Researcher: An exposed tyrosine sits among the strands of this site, flanked by aliphatic and charged side chains. The target is a LytR/AlgR family response regulator transcription factor from Bacteroidota.

Its sequence is: MYADKTIYRTNVNDLLYLKAEVDYVKIVTNEKNLLILDSLSNWEKQLATYNFLRVHRSYLINLQKIEKVIGNEVFIGDATIPLGKNYKAPFLKAIKGPFIH

The starting 90-residue minibinder is: MSLKEEIKAVIRFARKLIRYLEKNIGNSKILRRFDRYARTLLRRAKVAEKFVANTDVSPEQRRKIRRQARESMQDLKILKRQAEAQVASQ

Predicted structure:
Amino acid sequence: MYADKTIYRTNVNDLLYLKAEVDYVKIVTNEKNLLILDSLSNWEKQLATYNFLRVHRSYLINLQKIEKVIGNEVFIGDATIPLGKNYKAPFLKAIKGPFIH
Amino acid sequence: MSLKEEIKAVIRFARKLIRYLEKNIGNSKILRRFDRYARTLLRRAKVAEKFVANTDVSPEQRRKIRRQARESMQDLKILKRQAEAQVASQ
């Protein structure tokens, strides 16, 4: 997908979230969506050094793109992303530092 | 375009793509995966069609269903390009 870190970082900043769809990962960006035969777990590993976090068995989100969090829903652009029960505690820990100051 | 027309367009596109995939699928594991997702999108659109036909849908529900239909159509167009490229390479 990405050629080098400069191109990768530019493309990563455009990513809003990734969604598992059957055998595909749907990569949602500001401009267009990509549809790739891959697993969300593989992308979670590839994006481990960036500000991405798994918040649901089907969703990996860019923490820098969160607009608001209400109850168990995370809002990014026009999307309402469910926050899975087992994902809530790690999520709250991850956002408490950047968003509580 | 009306929500009903947008959903029907998704259904028509998906059926045409599935027919294409069925003709070319053979033993291709990759084309079989395209077929699975295309059929999932078809089922999703048919559920939406039935829901819209049998329910007084709120404005918020209409926006959500329309967004889903447009996303499905976008995905189907990507699948079509992928399927055509895969068939050409075989």

How do they meet?

Modeller: The structures and every effect on binding are computed predictions, not measurements. Binder helix 2 lies against target E21, V22, D23, L35, L37 and that tyrosine, Y24. Helix 3 also meets target Y24 and L35, and extends over K26, N33, D78 and A79. Each step is compared with the best design so far, the reference.

Researcher: Can you tell me whether L21I, in binder helix 1, improves affinity?

Modeller: Yes, predicted affinity improves, and this becomes the reference. Neither leucine nor isoleucine makes a lasting contact with the target, so the contacts don't explain the gain.

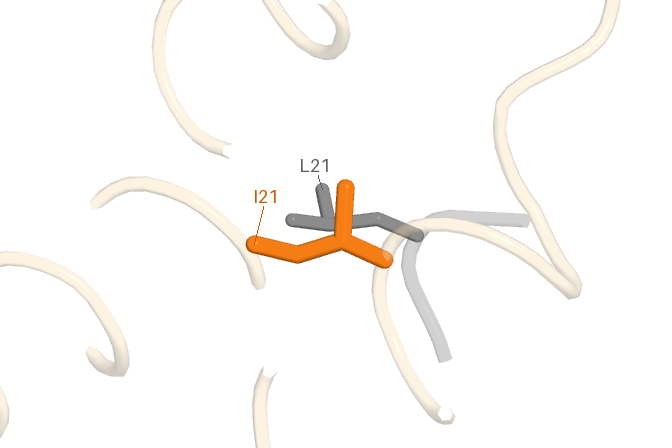
L21I, with the old side chain gray and the new one orange; target residues, blue in other close-ups, are too distant to appear. Only one of the repeated predictions is pictured each time, with dashes for its possible hydrogen bonds; some don't hold up in repeat predictions, and the text doesn't count them.

Researcher: Would F34W+T40I, in helix 2, make the binder better?

Modeller: Probably not; it looks far worse in the prediction. In the reference, binder F34 rests against target Y24 and L37, and binder T40 against target V22. The variant has no reliable placement. Added bulk may crowd the interface, but neither substitution can be blamed alone.

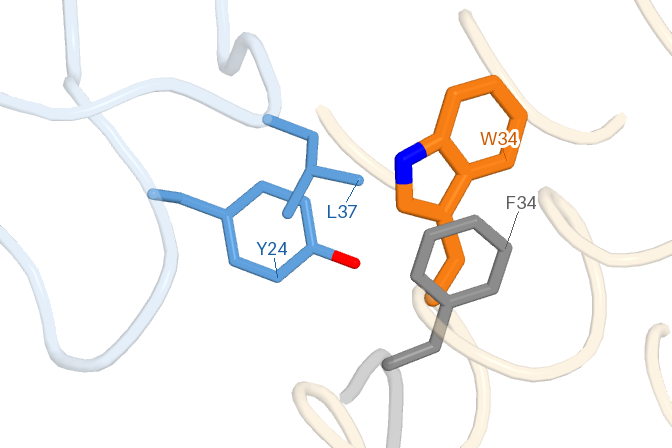
F34W beside target Y24 and L37.

Researcher: Does Q82V, in helix 3, represent an improvement in binding?

Modeller: No, a large predicted regression. The glutamine lies against target Y24 and hydrogen-bonds to both it and the backbone of target L35. Valine's side chain cannot make such bonds, which may be why the variant's placement is uncertain.

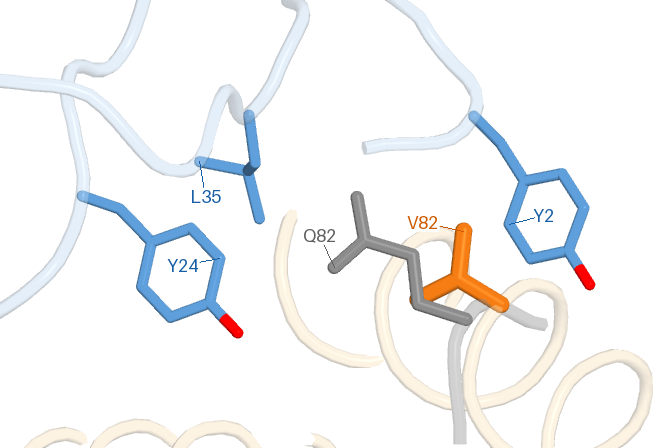
Q82V with target Y2, Y24 and L35.

Researcher: Does E71Q, in helix 3, improve affinity?

Modeller: No, predicted affinity drops. Glutamate only grazes target K26 in this reference, as does glutamine in the variant. The contacts say little, though losing a negative charge near a lysine could weaken attraction.

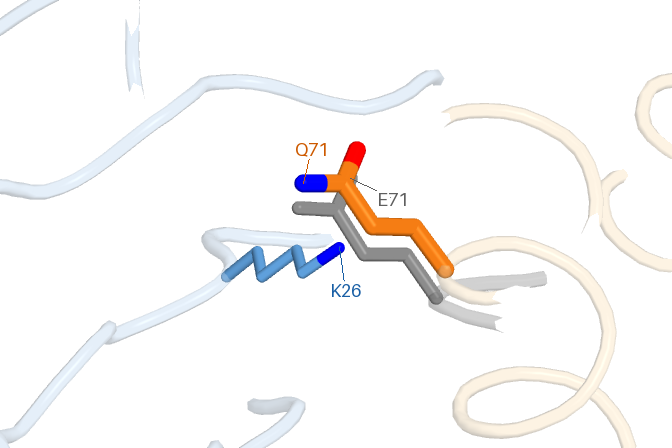
E71Q near target K26.

Researcher: Would K16R+R67F make the binder better?

Modeller: Probably, yes; predicted binding improves, and both are carried forward. Binder position 16, in helix 1, has no stable target contact either way. In helix 3, arginine touches target D78 and hydrogen-bonds to its backbone, whereas phenylalanine lies against target D78 and A79.

Binder K64 gains a salt bridge to target E73 and contact with T80, and binder E71 gains a bridge to target K19. Meanwhile binder F34, D75 and Q82 lose their packing against target L37, L35 and Y24, respectively. The ring may seat helix 3 more favorably, but this step doesn't separate the two substitutions.

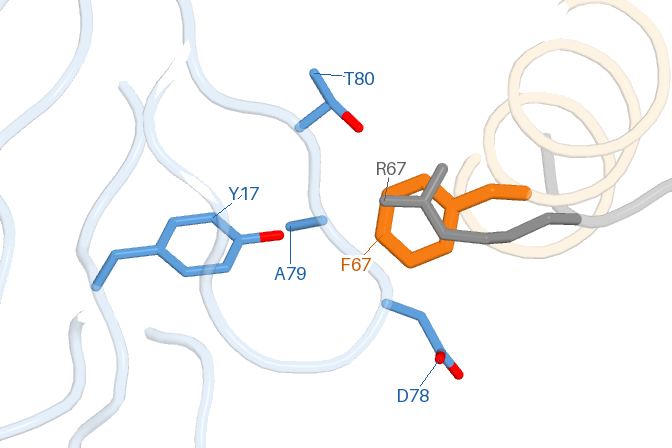
R67F with target Y17, D78, A79 and T80.

Researcher: Is R44F, in helix 2, an improvement in binding?

Modeller: No, a large computed regression, with no dependable pose. The arginine forms a salt bridge with target E21, although it also sits near the positive target K19. Phenylalanine removes both attraction and repulsion, and the attraction seems to matter more.

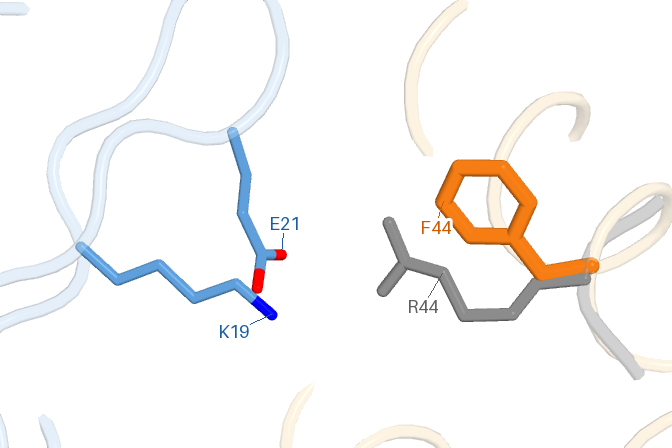
R44F beside target K19 and E21.

Researcher: Can you tell me whether R33A, in helix 2, improves affinity?

Modeller: No, predicted affinity is about steady, so the reference stays. Arginine leans on target D23 and L37, while alanine only brushes those and Y24. Binder D75 regains contact with target L35. The long side chain appears dispensable.

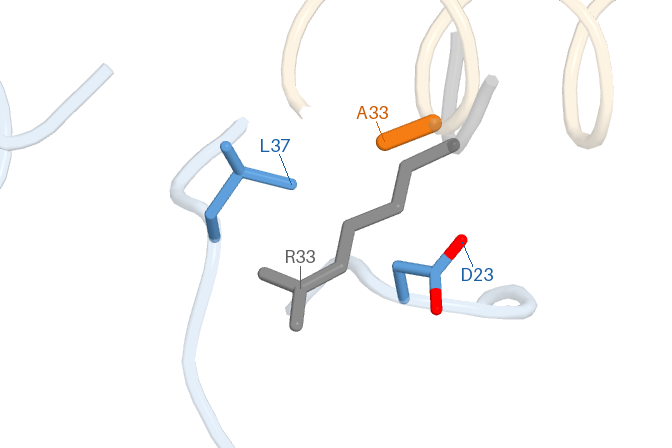
R33A with target D23 and L37.

Researcher: Would E71Y make the binder better?

Modeller: Probably not; modelled binding looks worse. The glutamate now bridges target K19 and K26. Tyrosine lies against both lysines and target E21, hydrogen-bonds to E21 and makes a backbone hydrogen bond to K26. Binder D75 gains contact with target L35, while binder Q82 loses its hydrogen bond to target Y24. As with glutamine, a neutral side chain seems a poor exchange for the charge, even with added packing.

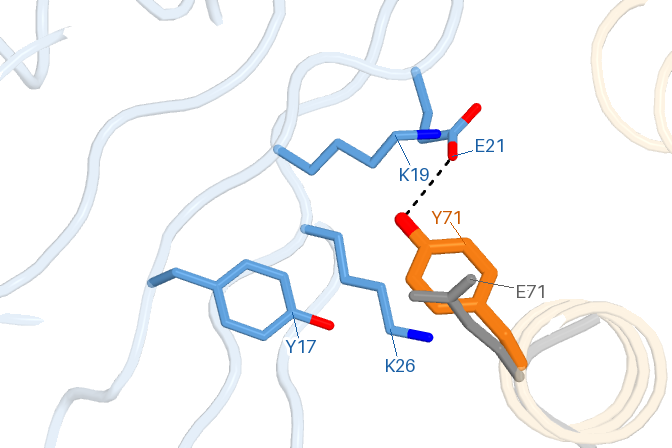
E71Y among target Y17, K19, E21 and K26.

Researcher: Does R36M, in helix 2, represent an improvement?

Modeller: No, a large predicted regression. Arginine rests on target V22 and pairs with D23, while methionine only skims V22. Binder L79 loses its packing against target Y24, and binder Q82 its hydrogen bond there. Binder D75 and I78 gain contacts with target L35 and N33, respectively, which apparently cannot compensate. The salt bridge may help hold helix 2 in position.

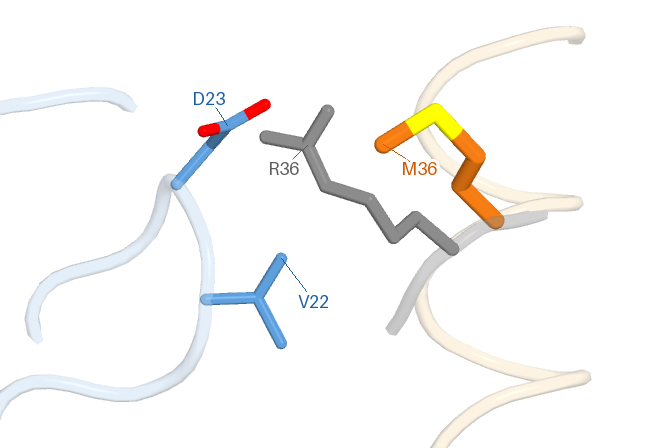
R36M beside target V22 and D23.

Researcher: Does R36M+E71I improve affinity?

Modeller: No, predicted affinity drops sharply, and the binder cannot be placed with confidence. The pair removes the charges that bridge to target D23, K19 and K26. R36M is already far worse alone, so the isoleucine's share is unclear.

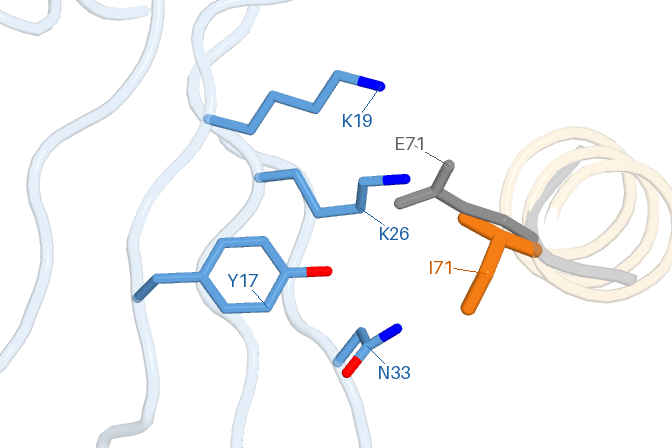
E71I, with the variant laid onto the reference pose, near target Y17, K19, K26 and N33.

Researcher: Would D75Q, in helix 3, make the binder better?

Modeller: Probably not; the prediction looks far worse and offers no trustworthy pose. Aspartate lies against target K26 and forms a salt bridge with it, despite the nearby negative target E21. That pairing is probably worth more than relief from the repulsion.

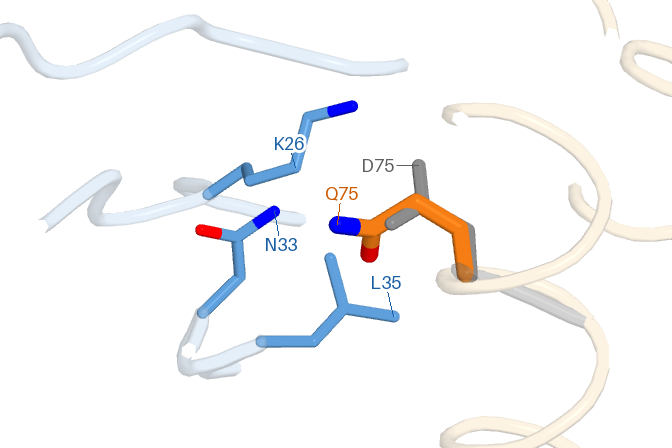
D75Q, with the variant laid onto the reference pose, near target K26, N33 and L35.

Researcher: Is T40W an improvement in binding?

Modeller: No, a predicted regression. Threonine touches target V22, and tryptophan reaches E21 as well. Binder R33 gains a salt bridge to target D23, and binder Y37 a hydrogen bond to target E21. These gains don't explain the decline; the large ring may simply fit awkwardly.

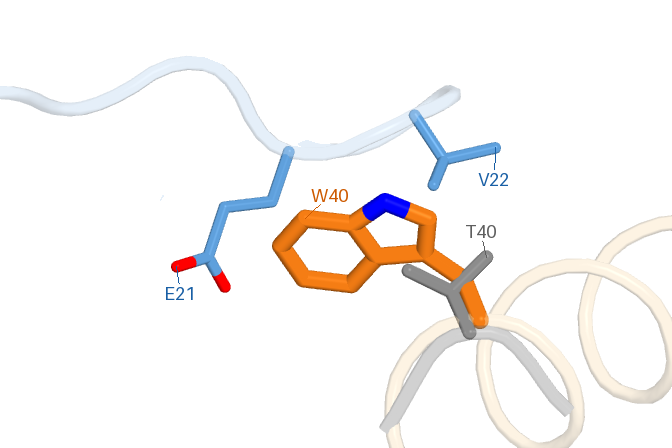
T40W with target E21 and V22.

Researcher: Can you tell me whether K64N, in helix 3, improves affinity?

Modeller: No, computed affinity drops steeply. Lysine pairs with target E73 and rests against T80, whereas the shorter, neutral asparagine keeps no consistent contact. Binder E71 also loses its bridge to target K19, suggesting that binder K64 steadies this stretch of the interface.

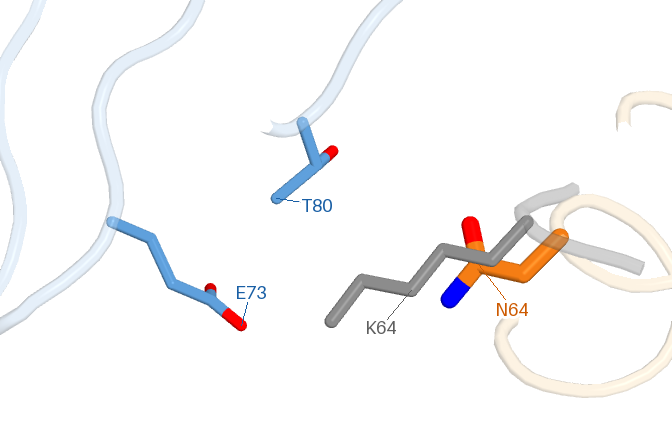
K64N near target E73 and T80.

Researcher: Would F67M+E71Y make the binder better?

Modeller: Probably not; it looks far worse as modelled, and its pose is uncertain. It gives up the ring against target D78 and A79 and the charge that pairs with target K19 and K26. E71Y alone costs less, so methionine may add to the loss, at least in this combination.

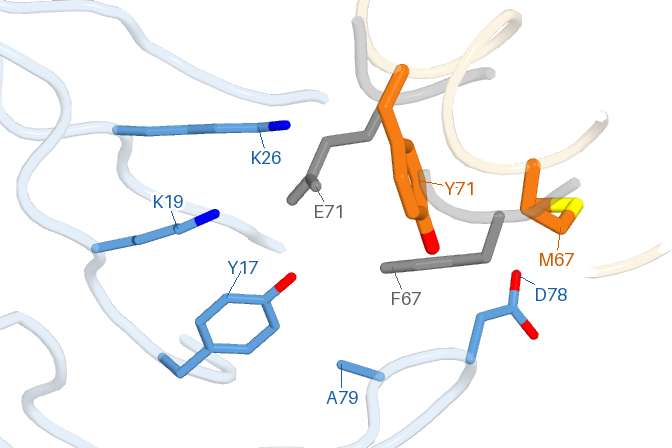
F67M+E71Y with target Y17, K19, K26, D78 and A79.

Researcher: Does F34A represent an improvement in binding?

Modeller: Yes, a large predicted improvement, and it becomes the reference. Phenylalanine presses against target Y24; with alanine, the binder's backbone hydrogen-bonds to that tyrosine instead. Binder D75 and L79 gain packing against target L35, though binder Q82 loses its hydrogen bond to target Y24. A small side chain may let the helices settle closer, which would also fit the poor result for the pair containing F34W.

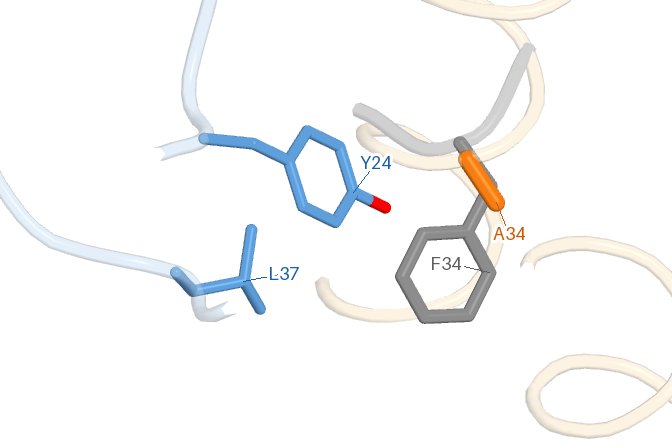
F34A beside target Y24 and L37.

Researcher: Does Y37I, in binder helix 2, improve affinity?

Modeller: No, predicted affinity drops sharply. The tyrosine spans target E21, V22, Y24 and L35. With isoleucine the binder adopts a different pose, where this residue meets target Y24, L35, I36 and L37. The broad ring probably sets the helix's position in a way that a compact, branched side chain cannot.

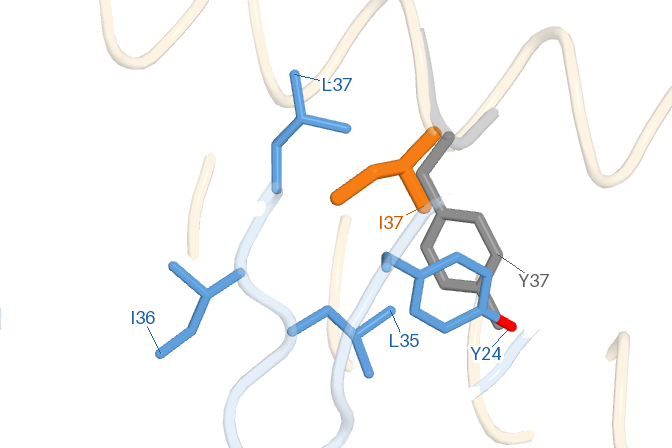
Y37I, with the old binder laid onto the new pose, near target Y24, L35, I36 and L37.

Researcher: Which design comes out best overall?

Modeller: The one carrying K16R+L21I+F34A+R67F. It is predicted to bind far better than the start, with a confidently modelled interface.

Its sequence is: MSLKEEIKAVIRFARRLIRYIEKNIGNSKILRRADRYARTLLRRAKVAEKFVANTDVSPEQRRKIRFQARESMQDLKILKRQAEAQVASQ

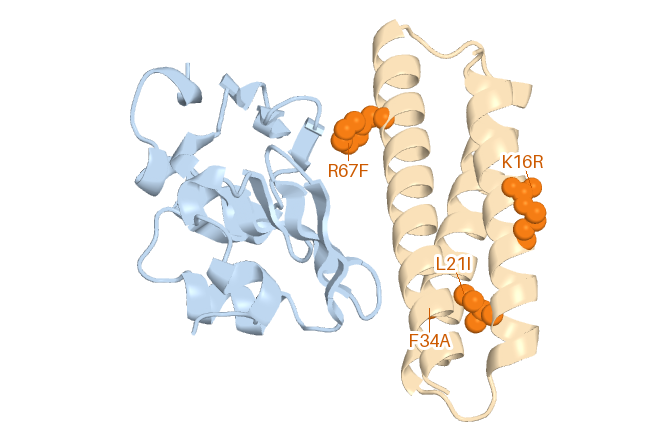
The whole final complex, with the target pale blue, the binder pale orange and side chains that differ from the start as orange spheres.

Researcher: What does this target want from a binder?

Modeller: Around target Y24 and L35, the predictions favor a broad aromatic at binder position 37 and a small residue at 34. Binder I78 and L79 supply aliphatic packing, and binder Q82 offers a hydrogen bond to the backbone of target L35.

Around that center they favor complementary charges: binder R36, R44 and K64 facing target D23, E21 and E73, respectively, binder E71 facing target K19 and K26, and binder D75 facing target K26. Binder F67 appears to suit target D78 and A79, though its gain comes together with K16R. Isoleucine is favored at binder position 21 for no evident reason, and position 33 tolerates alanine.

The predictions argue against tryptophan at binder position 40, bulk at 34, isoleucine at 37, valine at 82, and trading those salt bridges for neutral side chains, even ones that touch more of the target.